Interviewer: Two sequences first. The target is a DUF2793 domain-containing protein from Phenylobacterium, perhaps one domain of it: MAASTTVFATGSALGVKLGATATSTPAFAALTRFFGNDGHDYLYVKAHGTISSTGTCIIGAAGSASTDSGSAGWTANVPSGAVANQYFFVKRTTLA
The starting binder is a nanobody: QVQLQESGGGLEQPGGSLRLSCATSGVLLSFPKIGWYRQAPGKQRELVATFYILGDIKYADFVEGRFTISRDNAKNTVYLQMNGLRPEDTAVYYCHALDLDFDSPDSSNYWGQGTQVTVSS

Predicted starting complex, target first:
Amino acid sequence: MAASTTVFATGSALGVKLGATATSTPAFAALTRFFGNDGHDYLYVKAHGTISSTGTCIIGAAGSASTDSGSAGWTANVPSGAVANQYFFVKRTTLA
Amino acid sequence: QVQLQESGGGLEQPGGSLRLSCATSGVLLSFPKIGWYRQAPGKQRELVATFYILGDIKYADFVEGRFTISRDNAKNTVYLQMNGLRPEDTAVYYCHALDLDFDSPDSSNYWGQGTQVTVSS
């Protein structure tokens, strides 16, 4: 049951807010994975440049994220977007 | 500095097959995006197929299931198997890699010199 507009992690990471505003101090290691109560996977990533609040992203193996116009399968989930070196969540847009 | 070297282009008949190779001087798995573009005479360069290392494989709509991208991580090489070739597939095919530096905002787009694919009409 979706009780709010905010997505939270489930399972062993229960209660982590997956739509938090981007921060310069990371709360988690880059590429930390969460499963949201909306049924989507999430990753915690570091902005390589400017990221819009729901833009599509490509993700590097070390956890950098950059805007991409293609369909990489990840969408930013970050209120007010992010600037370089800030950390934020991306959402897996397809349930593969 | 990353170098990309394409090979495998040539002349084919309609319905024929070619396999393109792209050898990289860098570690293949370190590229967030690596794949193939093409440019026909008088046209803009367009995506054909690409890996997103932490995402989906993407094919352009015109591929229509005829091409398959694959990779050999041990050889740091990406392949494009092209089957069912048509005259409209005639183009220079380029390998493209994107690199994102984790510790700085620098990014680099790397392109090979290209390999010509010609499909006779």
Where do they meet?

Designer: Numbering runs straight along each chain as shown. The target offers strand residues, including Lys46, Ile58, Ile59, Gly60, Ser64, Ser66, Trp74 and Arg92, and loop residues such as His48, Asp68 and Ala72. On the binder, Pro32 and Lys33 come from the first binding loop, Tyr52, Leu54 and Asp56 from the second, and Leu100 through Asp106 from the third. Both the structures and the effect of each change are inferred from how a structure prediction model rates the interface; nothing is measured.

Interviewer: Should I prioritize Leu100Val+Pro105Glu+Ser107Asn, all in the third loop, when choosing which binders to make?

Designer: In the working design, Leu100 lies against the target's His48, Ser64 and Ser66. Pro105 hydrogen-bonds to His48 through its backbone, and Ser107 only grazes that histidine. No, deprioritize it; predicted binding falls. The model doesn't settle on a dependable placement, so there are no new contacts to read. One plausible factor is that valine is smaller than leucine and fills less space, but the three mutations can't be separated. The working design stays as it is.

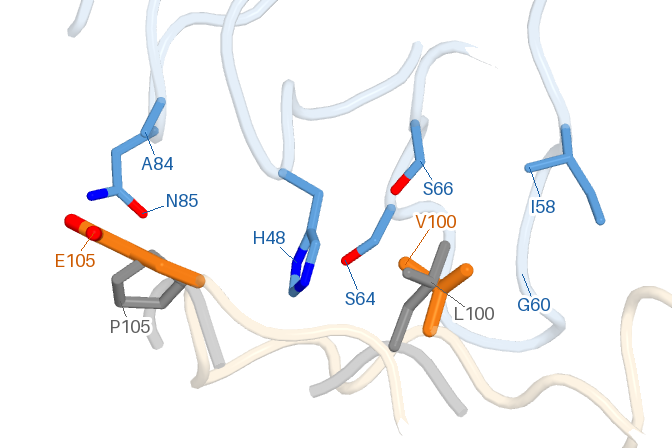
Leu100Val and Pro105Glu near target residues His48, Ser64 and Ser66, with old side chains in gray, new ones in orange and the target's residues in blue. Dashes in these pictures mark polar contacts in a single prediction; the discussion ignores those that don't recur across predictions.

Interviewer: Could I trouble you to assess whether Asp56Gln+Asp101Asn+Ser104Gly turns this into a better or a worse binder?

Designer: Asp56, in the second loop, has a salt bridge to the target's Arg92 and a backbone-to-backbone hydrogen bond with Ala72. In the third loop, Asp101 bonds to His48 through its backbone, while Ser104 sits at the edge of His48. The prediction is a worse binder, so the variant is set aside. Its pose is too uncertain to interpret. Glutamine is neutral, so it can't form a salt bridge with Arg92, which probably contributes.

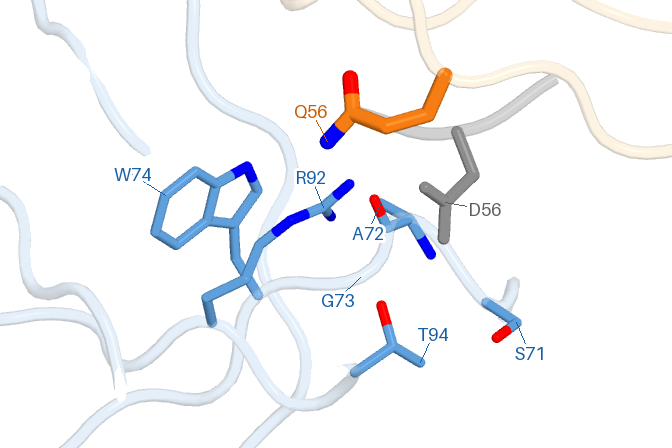
Asp56Gln laid onto the earlier design's pose, with target residues Ala72, Trp74 and Arg92.

Interviewer: In what direction, if any, would Leu54Ile+Ser104Asn+Asp106Tyr move binding to the target?

Designer: Leu54, in the second loop, touches Ile59 and bonds to Trp74 through its backbone. Ser104 has only a marginal contact with His48, and Asp106 bonds to His48 through its backbone. Upward, by prediction, and plainly so; all three mutations carry forward. Ile54 keeps its earlier contacts and adds nonpolar ones with Leu31 and Trp74. Asn104 and Tyr106 show no lasting contact with the target. The nonpolar fit of Ile54 is the likeliest contributor, though nothing isolates it.

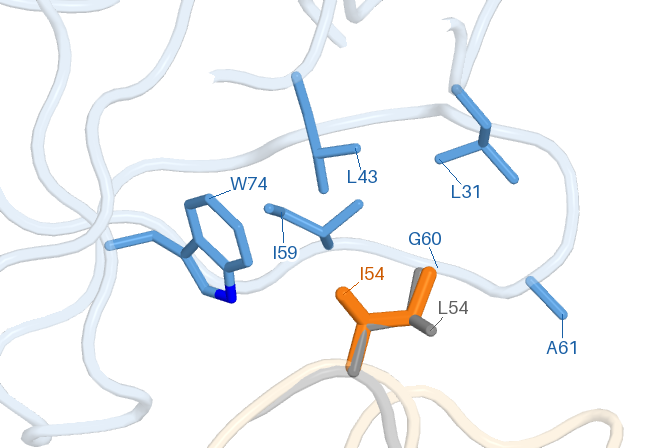
Leu54Ile beside target residues Leu31, Ile59 and Trp74.

Interviewer: Is the binding of the binder to the target lower or higher after Pro32Tyr+Phe102Tyr?

Designer: Pro32, in the first loop, rests on the target's Gly60. Phe102, in the third, is only lightly in touch with His48 in this model of the working design, though it was buried among several residues in the starting one. Lower, and by a large predicted margin, so neither mutation is kept. No trustworthy pose emerges. Both changes add a polar hydroxyl, and tyrosine is much bulkier than proline; either could disturb the fit, but that is a guess.

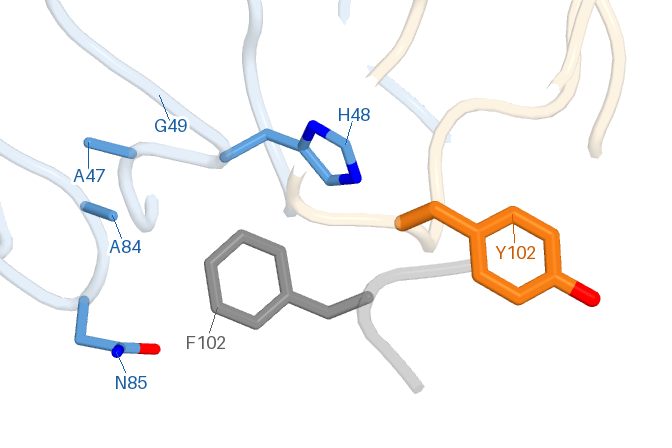
Phe102Tyr laid onto the earlier design's pose, near target residues His48, Gly49 and Ala84.

Interviewer: Give a verdict on Tyr52Phe+Ile53Tyr+Asp56Asn+Leu100Ala: tighter, looser, or same binding?

Designer: Tyr52 contacts the target's Ile58, Ser71 and Ala72, and its neighbor Ile53 contacts Gly60. Asp56 holds Arg92 and Ala72, and Leu100 lies on His48, Ser64 and Ser66. Looser, and far looser, is the prediction; the working design stands. The new arrangement is unresolved. Asn56 lacks the charge that pairs with Arg92, and Ala100 offers much less nonpolar surface than leucine. Either loss could matter, and the blame can't be divided.

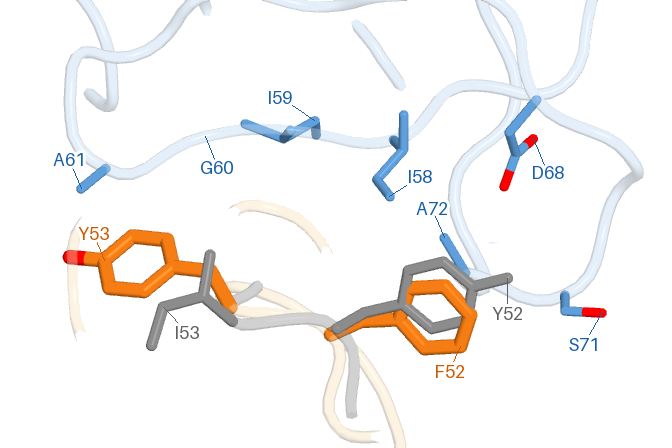
Tyr52Phe and Ile53Tyr near target residues Ile58, Gly60, Ser71 and Ala72.

Interviewer: Is binding to the target enhanced by the Pro32Ser+Asp56Asn variant?

Designer: Pro32 still sits on Gly60, and Asp56 still bridges to Arg92 while contacting Ala72. No, predicted binding is strongly diminished, and the variant is dropped. Again the model commits to no clear pose. Losing the negative charge opposite Arg92 is a reasonable suspect, but Pro32Ser changes at the same time.

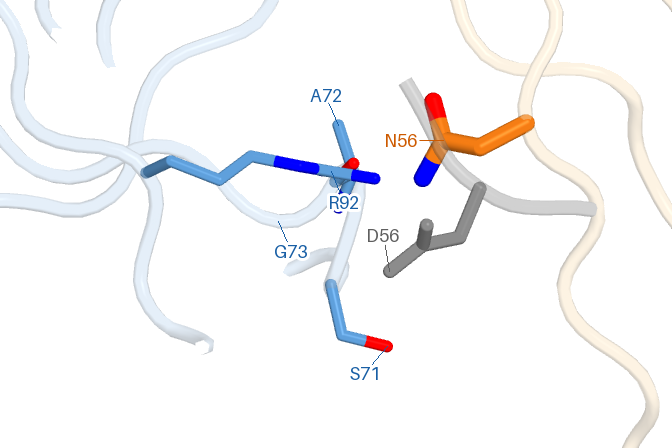
Asp56Asn laid onto the earlier design's pose, with target residues Ala72 and Arg92.

Interviewer: Should I prioritize Leu29Ser+Pro32Ala, both in the first loop, when choosing which binders to make?

Designer: Leu29 merely brushes the target's Ala61, and Pro32 lies on Gly60. Yes, prioritize it; predicted binding rises by a large margin, and both mutations join the working design. Ser29 still just brushes Ala61, while Ala32 now meets Ile58. Elsewhere, Leu100 gains Gly60 and a backbone hydrogen bond to Ser64, and Phe102 touches Ala30. A small nonpolar side chain plausibly suits the spot beside Ile58, though the pair isn't tested separately.

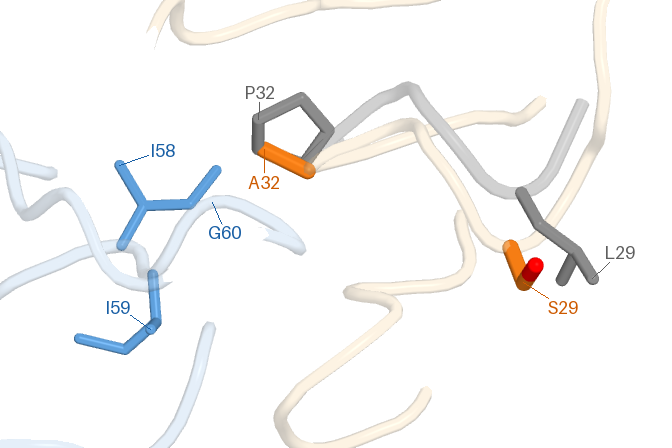
Pro32Ala and Leu29Ser near target residues Ile58, Ile59 and Gly60.

Interviewer: Could I trouble you to assess whether Ala32Ile+Gly55Phe+Asp101Glu gives a better or a worse binder?

Designer: Ala32 touches Ile58. Gly55, in the second loop, lies close to Ala72, Trp74 and Arg92 without real contact, and Asp101 bonds to His48 through its backbone. A much worse binder, according to the prediction, so nothing carries over. The pose can't be relied on. Isoleucine and phenylalanine are both far bulkier than the residues they replace, and crowding is a possible cause.

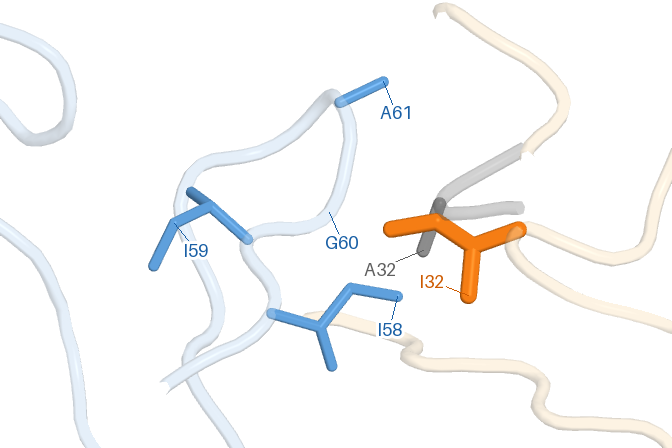
Ala32Ile near target residues Ile58, Gly60 and Ala61.

Interviewer: In what direction, if any, would Lys33Met+Ile54Met+Phe102Trp+Asn104Thr move binding?

Designer: Lys33 contacts Ile58. Ile54 touches Leu31, Ile59, Ala61 and Trp74, and Phe102 nestles among Ala30, Lys46, Ala62, Gly63 and Ser64. Asn104 is marginal at His48. Sharply downward, as predicted, and the working design is unchanged. This time the pose is readable. Met33 keeps Ile58, but Met54 keeps only Ile59 and the backbone bond to Trp74. Trp102 exchanges Ser64 for Tyr87, and Thr104 gains a backbone bond to His48. Asp56, itself unchanged, loses its backbone bond to Ala72. The poorer nonpolar contact at position 54 may contribute, but the contacts don't fully explain so large a drop.

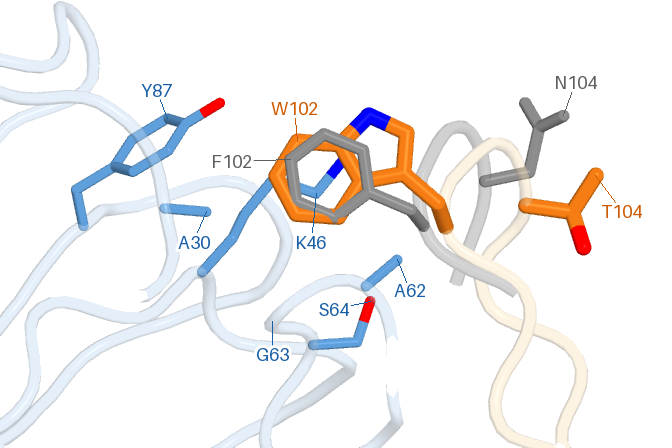
Phe102Trp and Asn104Thr, with target residues Ala30, Lys46, Ala62 and Tyr87.

Interviewer: Is the binding lower or higher after Gly55Asp+Lys58Leu+Pro105Lys?

Designer: Gly55 has only fringe contact with the target. Lys58, also in the second loop, lies against Ser71, and Pro105 touches His48 and Ala84. Much lower, the prediction says, and the variant is rejected. Asp55 and Lys105 make no lasting contact, and Leu58 just reaches Gly70. Tyr52 also lets go of Ala72, and Ile54 loses Leu31 and its bond to Trp74. The second loop seems to lose its hold, though which mutation is responsible stays open.

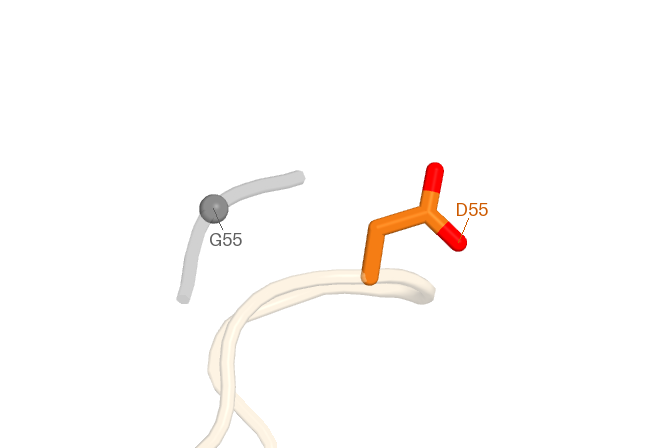
Gly55Asp with the old binder laid onto the new pose; no target residue is close enough to be drawn.

Interviewer: Give a verdict on Asp99Glu+Leu100Ile+Asn104Ser+Ser107Tyr: tighter, looser, or same binding?

Designer: All four are in the third loop. Asp99 has no steady partner on the target. Leu100 touches His48, Ile58, Gly60 and Ser66 and bonds to Ser64 through its backbone, while Asn104 and Ser107 hover near His48. Tighter, by a plain predicted margin, and all four carry forward. Glu99 still contacts nothing. Ile100 keeps His48, Ile58 and Gly60, and Ser104 forms a backbone bond to His48. Tyr107 hydrogen-bonds to His48 and Ser66 and lies against both. Asp103 also gains a salt bridge with Lys46. Tyr107, with both an aromatic ring and a hydroxyl, is a likely contributor, but it isn't isolated.

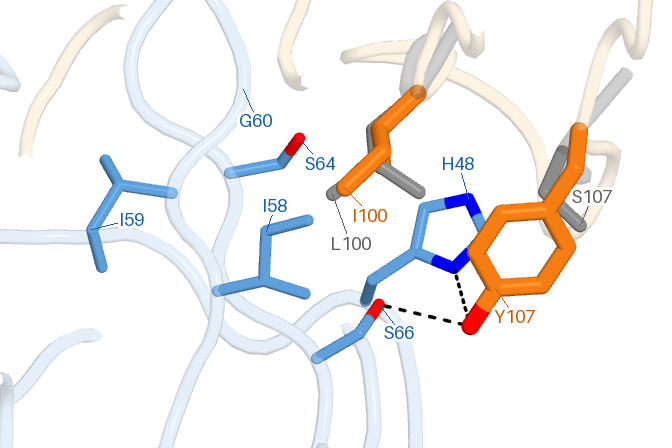
Leu100Ile and Ser107Tyr near target residues His48, Ile58, Gly60 and Ser66.

Interviewer: Is binding to the target enhanced by the Ser29Arg+Tyr52Arg+Asp56Ser variant?

Designer: Ser29 skims Ala61, Tyr52 covers Ile58, Ser71 and Ala72, and Asp56 pairs with Arg92. No, it is greatly diminished in the prediction, and the working design remains. No pose is firm enough to describe. The variant adds two positive charges and removes the negative one facing Arg92, which is probably unfavorable there.

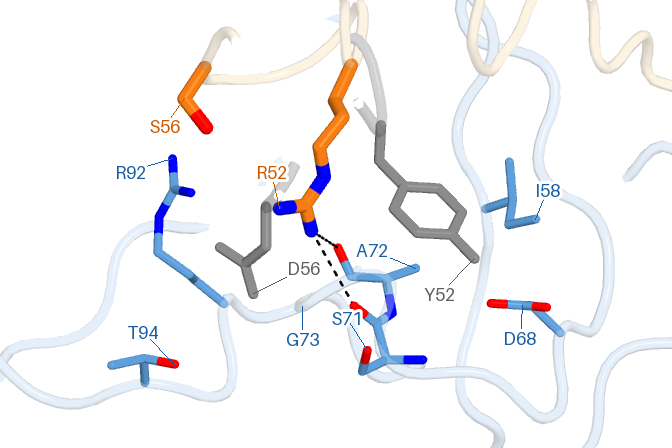
Tyr52Arg and Asp56Ser near target residues Ile58, Asp68, Ala72 and Arg92.

Interviewer: Should I prioritize Ile54Val+Asp56Met+Phe102Ser?

Designer: Ile54 touches Leu31, Ile59 and Trp74. Asp56 has its bonds to Ala72 and Arg92, and Phe102 has its pocket around Lys46 and Ala62. No, deprioritize it; predicted binding falls steeply. Val54 keeps Ile59 and Trp74 but loses Leu31. Met56 hardly reaches Ala72, and Ser102 touches nothing steadily. Asp103 also loses Lys46. Small, polar serine can't replace phenylalanine's nonpolar contacts, and methionine can't form a salt bridge, so both probably hurt.

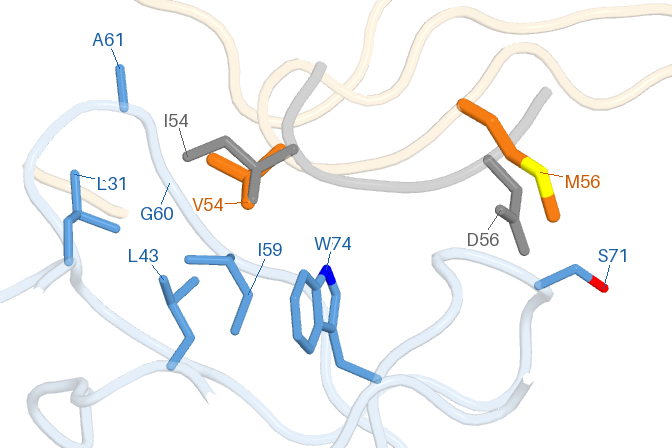
Ile54Val and Asp56Met near target residues Leu31, Ile59, Ser71 and Trp74.

Interviewer: Would Ala32Asn+Ile100Leu+Tyr106Ser make a better or a worse binder?

Designer: Ala32 meets Ile58, and Ile100 meets His48, Ile58 and Gly60. Tyr106 now bonds to His48 through its backbone. A far worse binder is predicted, and none of it is kept. The model gives no settled pose. Polar asparagine facing Ile58 is one candidate; leucine at 100 was already present in earlier working designs, so it is harder to blame alone.

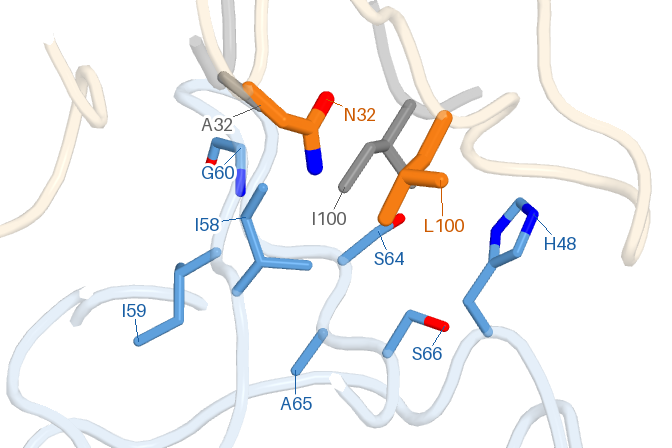
Ile100Leu and Ala32Asn near target residues His48, Ile58 and Gly60.

Interviewer: In what direction, if any, would Tyr52Val+Lys58Thr+Phe102Arg+Ser104Tyr move binding?

Designer: Tyr52 spans Ile58, Ser71 and Ala72, and Lys58 rests on Ser71. Phe102 fills its pocket, and Ser104 bonds to His48 through its backbone. Downward, the prediction says, so the working design holds. Val52 loses Ser71, while the Thr58 side chain bonds to Ser71's backbone. Tyr104 spreads over His48, Gly49 and Ala84, and Lys33 gains a salt bridge with Asp68. Arg102, however, only skims His48. Those gains evidently don't compensate, perhaps because a positive charge is a poor match for a pocket that includes Lys46.

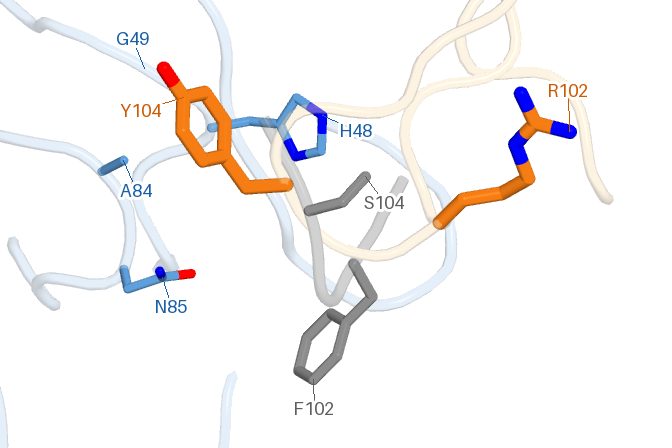
Phe102Arg and Ser104Tyr, with the old binder laid onto the new pose, near target residues His48, Gly49 and Ala84.

Interviewer: Is binding lower or higher after Tyr52Trp+Gly55Pro+Asp56Val+Tyr107Phe?

Designer: Tyr52 and Asp56 keep the contacts already described, and Gly55 stays peripheral. Tyr107 hydrogen-bonds to His48 and Ser66. Far lower, on the model's estimate, and the variant is discarded. Its pose is unclear. Val56 has no charge for Arg92, and Phe107 has no hydroxyl for hydrogen bonding. Both are plausible losses, impossible to rank here.

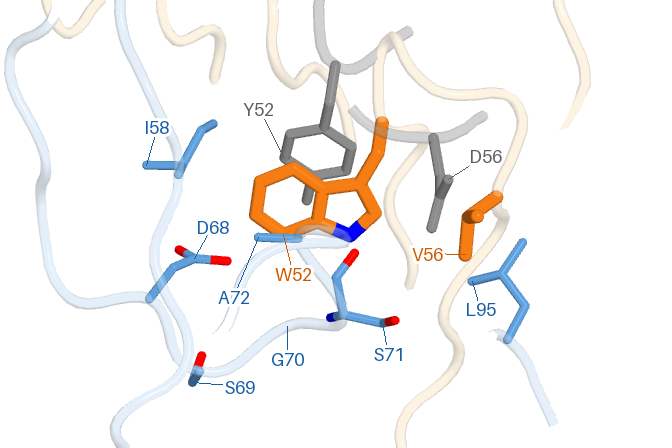
Tyr52Trp and Asp56Val near target residues Ile58, Ser71 and Ala72.

Interviewer: And Ser30Gln+Asp56Phe: tighter, looser, or same binding?

Designer: Ser30, in the first loop, barely meets Ala61; Asp56 bridges to Arg92 and bonds to Ala72. Much looser, in the prediction, and the working design stays. Gln30 is as marginal as the serine was. Phe56 lies against Arg92 but has lost the salt bridge and the bond to Ala72, and Tyr107 loses both its hydrogen bonds. Since position 30 hardly changes its contacts, the missing charge at 56 is the likelier cause.

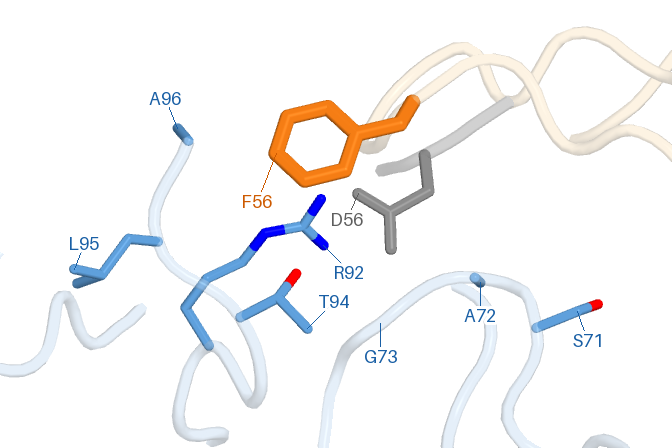
Asp56Phe near target residues Ala72, Arg92 and Thr94.

Interviewer: So which design finishes best?

Designer: The one carrying Leu29Ser, Pro32Ala, Leu54Ile, Asp99Glu, Leu100Ile, Asp106Tyr and Ser107Tyr; position 104 is back to serine. Its predicted binding is far better than the start's, with a confident modelled interface: QVQLQESGGGLEQPGGSLRLSCATSGVLSSFAKIGWYRQAPGKQRELVATFYIIGDIKYADFVEGRFTISRDNAKNTVYLQMNGLRPEDTAVYYCHALEIDFDSPYYSNYWGQGTQVTVSS

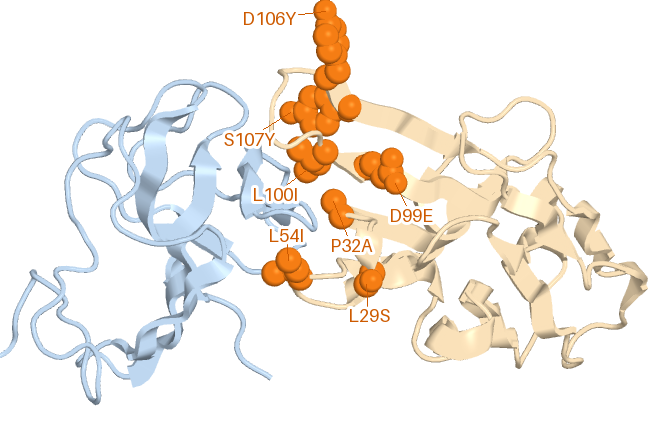
The whole final complex, target in pale blue and binder in pale orange, with the side chains that differ from the start shown as orange spheres.

Interviewer: What does this target want from a binder?

Designer: Most clearly, the predictions favor aspartate at 56, facing Arg92 and Ala72. Every variant that replaces it, whether with a neutral polar or a nonpolar residue, is predicted to be worse, though always alongside other mutations.

They also favor phenylalanine at 102, in the pocket around Ala30, Lys46 and Ala62. Tyrosine, tryptophan, serine and arginine all appear in losing variants. Tyrosine at 52 has a similar record, lying across Ile58, Ser71 and Ala72.

Near Ile58, a small nonpolar alanine at 32 looks best; serine, asparagine, tyrosine and isoleucine all come with losses. Isoleucine serves well at 54, against Leu31, Ile59 and Trp74, and at 100, against His48, Ile58 and Gly60. Valine appears only in losing variants at both positions. Tyrosine at 107 adds contacts with His48 and Ser66 that depend partly on its hydroxyl.

As for what to avoid, the predictions disfavor removing the negative charge opposite Arg92, putting polar or charged groups in the Phe102 pocket, and replacing Gly55, where phenylalanine, aspartate and proline all coincide with large losses. Because the mutations came in groups, these are leanings for each position, not separate proofs.